Substitutions in a helical minibinder against a Flavobacteriaceae STAS/SEC14 domain-containing protein

The starting design was an 82-residue minibinder that laid two helices against a STAS/SEC14 domain-containing protein from Flavobacteriaceae. All structures and binding outcomes described here were predicted computationally, not measured.

Target sequence: MEEILRTIELEFTTLEFHENFVISRVREGVIISKKQVHDLVEVCSDIYKGKKFVYISKRVNNYNVDPTIYLNIKHVKNLAGIAIVSTKASSINMANFEQVFSKVPFSVFMEMEDALEWVKDILAK

Starting binder sequence: SRKRRRIKFEYNSRLQKLEREMKRVARKMIKAYDELEEAEDGDDEDAFEIAELLKELHALLIQLMKEMQDLNQEYEEKLAAQ

The predicted pose of the binder on its target:
Amino acid sequence: MEEILRTIELEFTTLEFHENFVISRVREGVIISKKQVHDLVEVCSDIYKGKKFVYISKRVNNYNVDPTIYLNIKHVKNLAGIAIVSTKASSINMANFEQVFSKVPFSVFMEMEDALEWVKDILAK
Amino acid sequence: SRKRRRIKFEYNSRLQKLEREMKRVARKMIKAYDELEEAEDGDDEDAFEIAELLKELHALLIQLMKEMQDLNQEYEEKLAAQ
């Protein structure tokens, strides 16, 4: 069981930081675009300070992502991958579409346990 | 149950059409983005044209994503009314 290092509330999401992954729970009705990504990168950079990590989006609410944000995400050098966890078909369908734009490893899971195993695999390279 | 099957069939048909168009736009955007990244700043008239195309494709993509959200909401409302 991984210990939570810190929880940070942003205007649009709750971030639960672990040693090498962060779980994000975006609020209902949010649109994730350039501004939200900027805030996420800033906070993650402050916490991880260049250490490799995985971003996990646990999609429990309905929200939208501008998928063009993924075109520049490779510039976040210590971001090793993006995992989406959801059991809703509409959320999974949207995540699979977002994956088309991703320049970093990107995977969709129905169970958090599977996403956490993937984190281990990704970081072991 | 017959009504729910009809509702689901119509939803899936509309969703597939929308997803196809969204993927077509996405592929054009990804190609255009890669071409723009390779262009030198300020030295290439093609870079300006590519950037304008990206703006148009991005606006279209955002509109299509809103249509998908509306379609999903319409589907949920129709099922709840049964």

The binder's first helix placed Met22, Ala26 and Ile30 along the target's Phe97, Val100 and Phe101, while binder Tyr33 met target Leu71 and Asn72. From the second helix, Leu61 and Met65 reached target Pro67 and Phe97, and His58 hydrogen-bonded to target Asp66. Each variant was built on and compared with the reference, the most favorable design up to that point.

In the L61F variant, predicted binding was far weaker than in the starting design, which remained the reference. Binder Leu61 had nestled among target Pro67, Phe97 and Phe101, whereas the variant could not be placed reliably. A rigid aromatic ring was probably too bulky for this space.

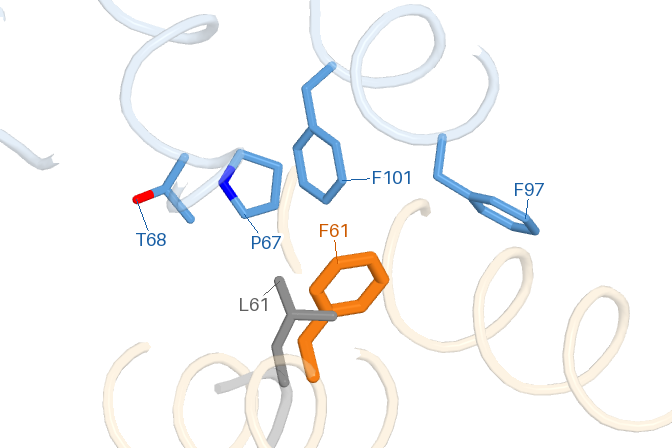
L61F beside target Pro67, Thr68, Phe97 and Phe101, with the old side chain in gray, the new one in orange and target residues in blue. Dashes in these pictures mark polar contacts in a single prediction; some don't hold up in repeat predictions, and the text doesn't count them.

Computationally, the binder carrying E19M compared favorably with the reference and replaced it. In the first helix, Glu19 had only grazed target Asn93, while methionine lay against target Phe97. A flexible, nonpolar side chain presumably suited that ring better than a carboxylate did.

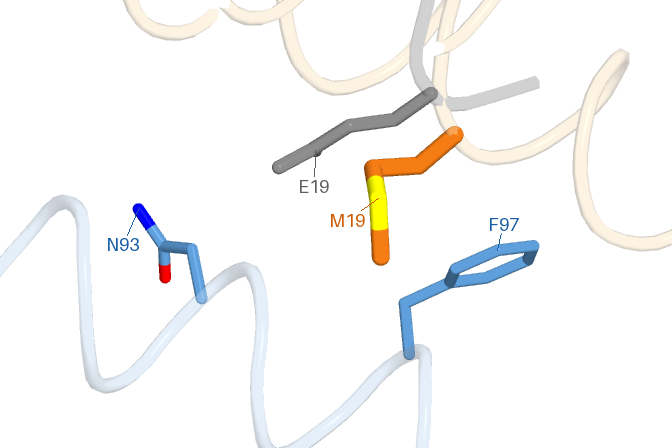
E19M with target Asn93 and Phe97.

For the variant combining K23G and L61N, the interface was predicted to bind far worse, and both substitutions were dropped. Binder Lys23 had touched target Phe97, and Leu61 both Phe97 and Phe101; no dependable arrangement emerged without them. Glycine removes a side chain and can destabilize a helix, while asparagine brings a polar amide to a hydrophobic surface, so either could have been responsible.

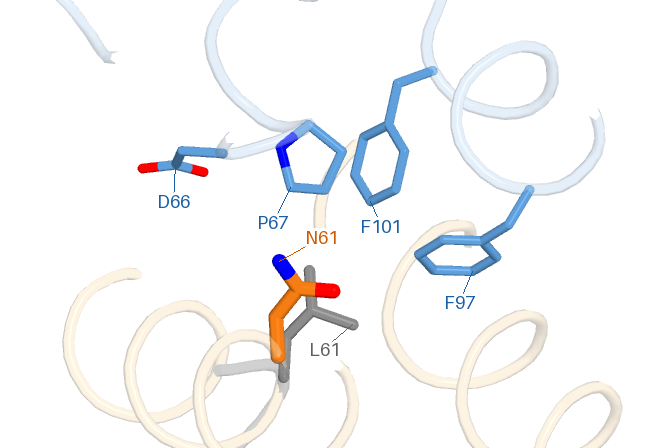
L61N overlaid on the reference pose, with target Asp66, Pro67, Phe97 and Phe101.

In this model, A26S appeared to leave the binder worse at binding, and it was not kept. Alanine had contacted target Phe97 and Phe101, but serine retained only Phe101, and the salt bridge from binder Glu37 to target Lys74 disappeared. A hydroxyl was probably poorly accommodated against the rings.

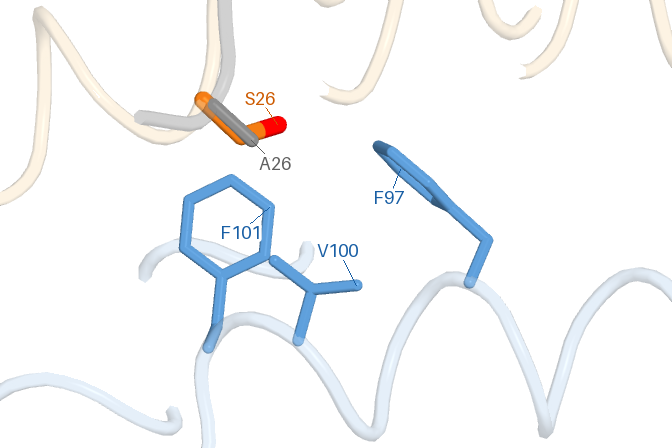
A26S with target Phe97, Val100 and Phe101.

Predicted binding after Y33F remained comparable, so the reference stood. Phenylalanine preserved the contacts of binder Tyr33 with target Leu71 and Asn72 but gave up the hydrogen bond to Asn72, suggesting that this bond contributed little.

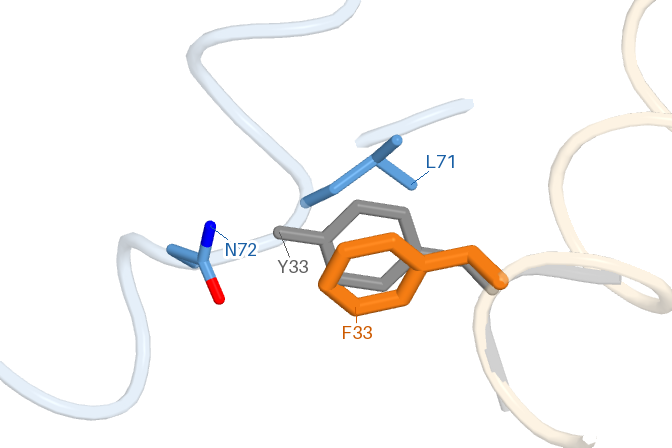
Y33F with target Leu71 and Asn72.

When L61F was introduced on the Met19 background, modelled binding was far weaker, and it was discarded. Binder Leu61 had rested against target Phe97 and Phe101, and its replacement again left the complex without a reliable geometry, consistent with limited room there.

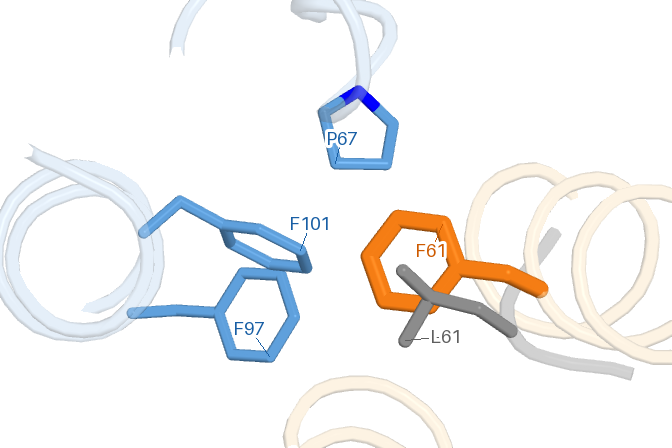
L61F with target Pro67, Phe97 and Phe101.

Computationally, the binder carrying K23Y bound more favorably and became the reference. Lysine had contacted only target Phe97; tyrosine also reached Val100 and hydrogen-bonded to the Phe97 backbone. Its broad ring and polar tip apparently outweighed the contacts lost between binder Met19, Tyr33 and Met68 and target Phe97, Asn72 and Asn93, respectively.

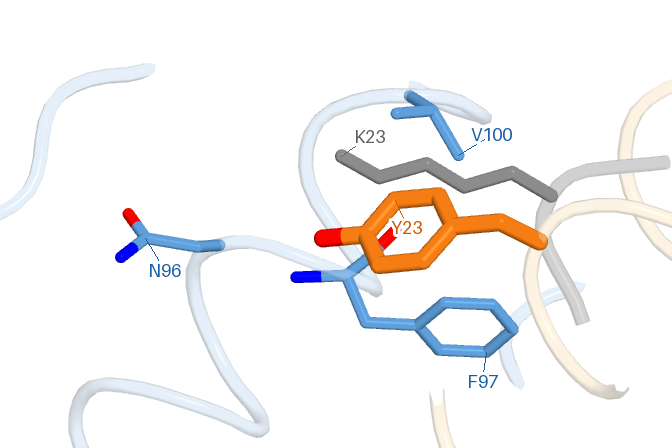
K23Y with target Asn96, Phe97 and Val100.

For the L79M variant, the interface was predicted to bind no differently, and leucine was retained. Neither side chain, near the end of the binder's second helix, made lasting contact with the target.

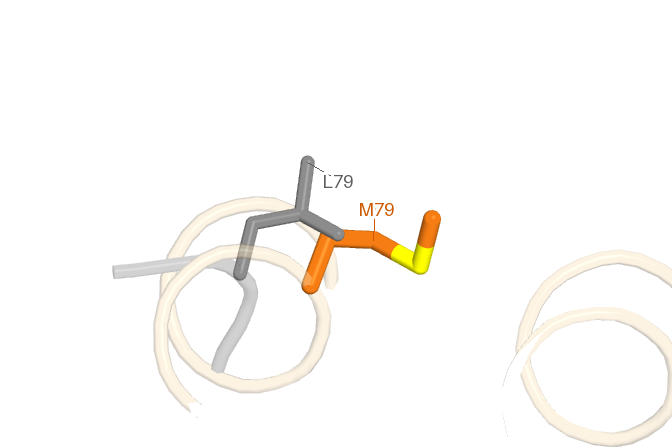
L79M, with no target residue close enough to be drawn.

In this model, A26V together with I30M left the binder far worse at binding, and neither was kept. Binder Val26 still touched target Phe97 and Phe101, while Met30 kept Phe101 but traded Val100 for Leu71. Binder Ile62 gained contact with target Asp66, but Tyr23 and Tyr33 lost their hydrogen bonds to target Phe97 and Asn72, and Asp34 its salt bridge to target Lys103. The altered bulk may have shifted the first helix, although neither substitution was tested alone.

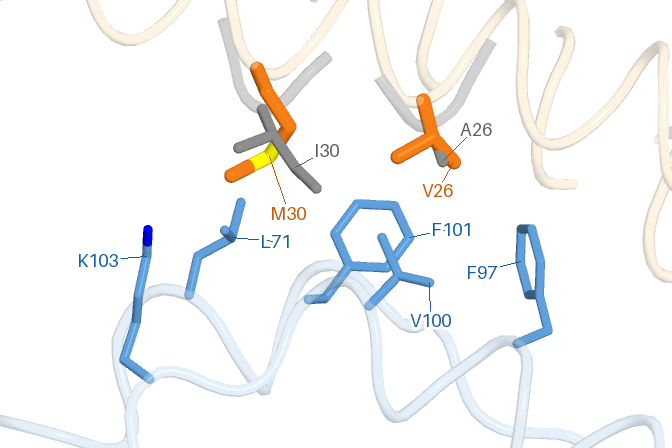
A26V and I30M with target Leu71, Phe97, Val100, Phe101 and Lys103.

Predicted binding deteriorated after Y23V, so tyrosine stayed. Valine touched target Phe97 but lacked the backbone hydrogen bond and the reach to Val100. Contacts gained by binder Leu15 and Met68 with target Asn93, and by binder Met19 with Phe97, apparently did not compensate.

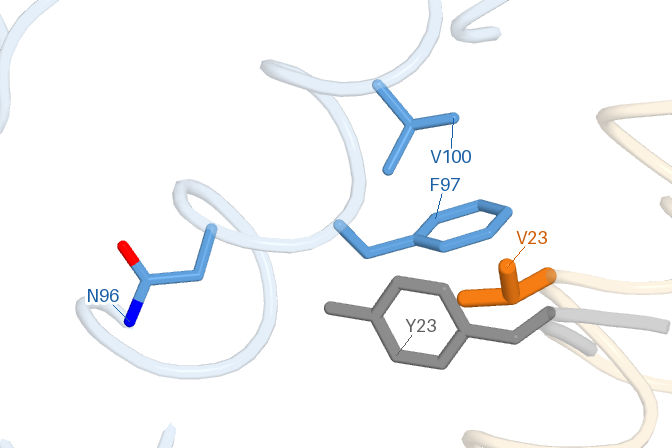
Y23V with target Asn96, Phe97 and Val100.

In the M65Y variant, binding was computed to be far weaker, and the reference was unchanged. Binder Met65 had lain against target Pro67 and Met94. Tyrosine kept these, added Val65 and Phe97, and hydrogen-bonded to the target's Val65 backbone. The contacts did not explain the decline, though the rigid ring may have crowded the site.

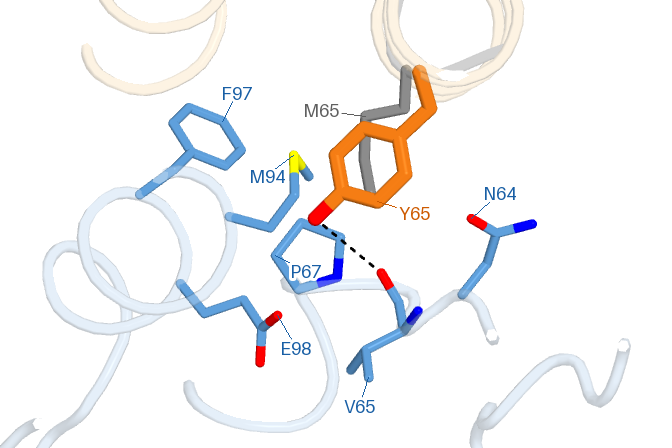
M65Y with target Asn64, Val65, Pro67, Met94, Phe97 and Glu98.

Computationally, the binder carrying E56K and Q73A bound comparably to the reference, and the pair was not adopted. Neither second-helix position engaged the target consistently before or after, which probably explains the tolerance of a charge reversal and a shortened side chain.

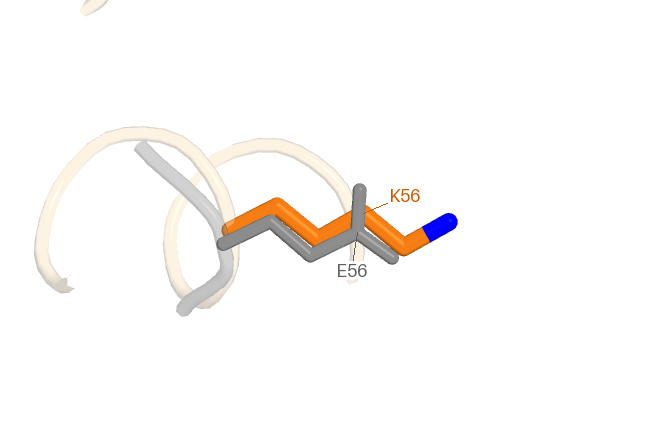
E56K, with no target residue close enough to be drawn.

For the Q69N variant, the modelled interface bound no differently, and glutamine remained. The shorter amide at this second-helix position still formed the hydrogen bond to target Asn64.

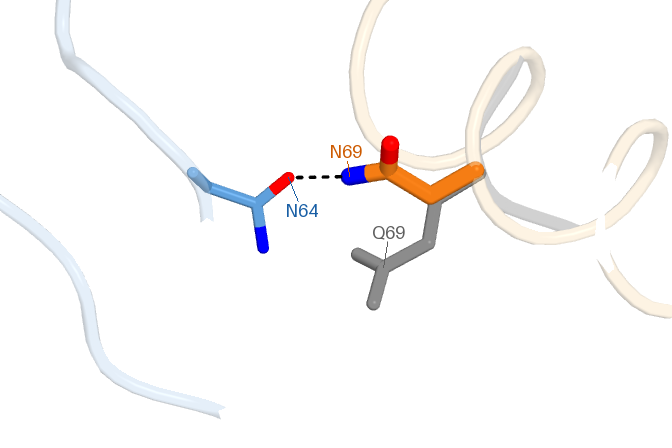
Q69N with target Asn64.

In this model, N72T left the binder no better or worse at binding, and it was not carried forward. Binder Asn72 and the threonine replacing it both merely brushed target Ser90 at the edge of the site.

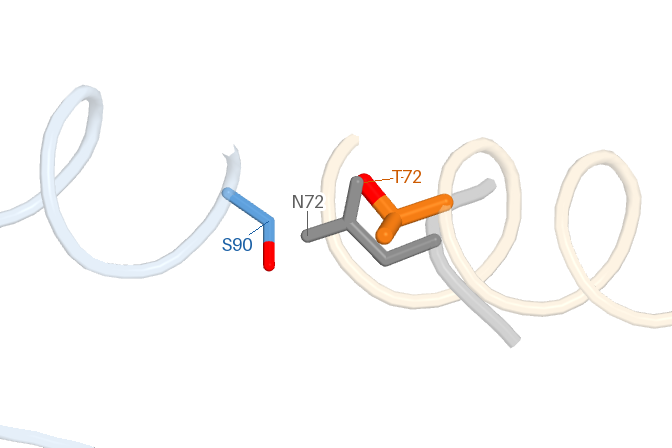
N72T with target Ser90.

Predicted binding after M29N remained comparable, and the reference was retained. Binder Met29 had leaned on target Phe101, whereas asparagine only skimmed Phe101 and Thr68; binder Ile62 also gained contact with target Asp66. The methionine contact seemed dispensable.

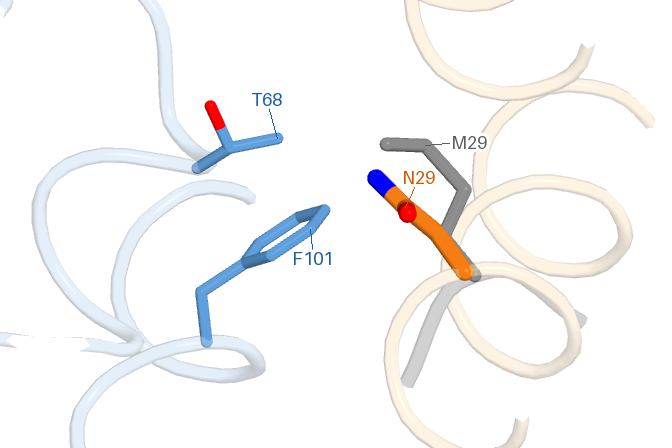
M29N with target Thr68 and Phe101.

In the variant combining M68R and Q69R, predicted binding was stronger, making it the new reference. Binder Arg68 kept methionine's contact with target Met94 and added hydrogen bonds to target Asn93 and the Ser90 backbone. Arg69 lay against target Asn64 without glutamine's hydrogen bond, and binder Met19 regained target Phe97. Arginine's aliphatic stem and hydrogen-bonding tip plausibly suited this partly polar edge, but the gain could be assigned only to the pair.

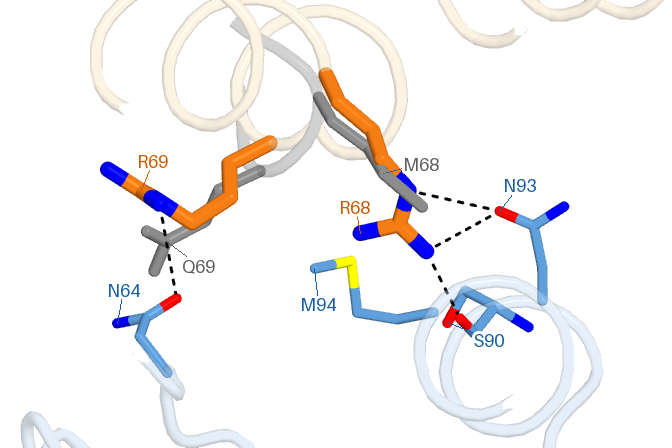
M68R and Q69R with target Asn64, Ser90, Asn93 and Met94.

Computationally, the binder carrying Y33H bound comparably to the reference, which was kept. Histidine stayed against target Leu71 but lost the hydrogen bonds that binder Tyr33 made to Asn72 and the Leu71 backbone. As with phenylalanine, a ring alone appeared sufficient.

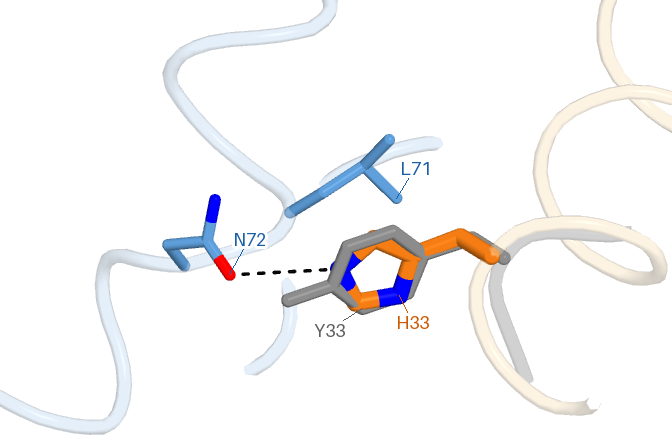
Y33H with target Leu71 and Asn72.

The best design overall carried E19M, K23Y, M68R and Q69R. It had a confidently modelled interface and was predicted to bind far better than the starting design.

Final binder sequence: SRKRRRIKFEYNSRLQKLMREMYRVARKMIKAYDELEEAEDGDDEDAFEIAELLKELHALLIQLMKERRDLNQEYEEKLAAQ

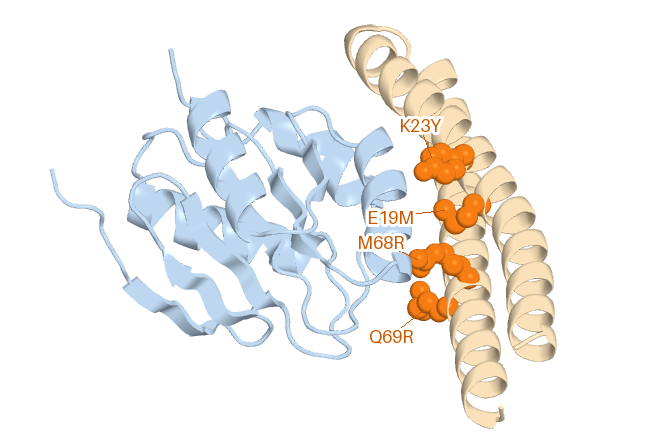
The final complex, with the target in pale blue, the binder in pale orange and side chains that differ from the start as orange spheres.

Overall, the predictions favored close, largely nonpolar coverage of the target's Phe97, Val100, Phe101, Pro67 and Met94. On the binder, this meant methionine at 19, a long aromatic side chain with a hydrogen-bond donor at 23, small nonpolar alanine at 26, leucine at 61 and methionine at 65, accompanied by the original Met22 and Ile30. At the polar edge near target Asn64, Ser90 and Asn93, they favored arginines at 68 and 69 as a pair. Binder Asp34, Glu37 and His58 maintained polar links to target Lys103, Lys74 and Asp66, but their importance was not tested directly.

Binder position 33 accepted each ring tried, and positions 29, 56, 72, 73 and 79 tolerated their substitutions. The predictions argued against phenylalanine at 61, tyrosine at 65, serine at 26 and valine at 23, as well as the combinations K23G with L61N and A26V with I30M.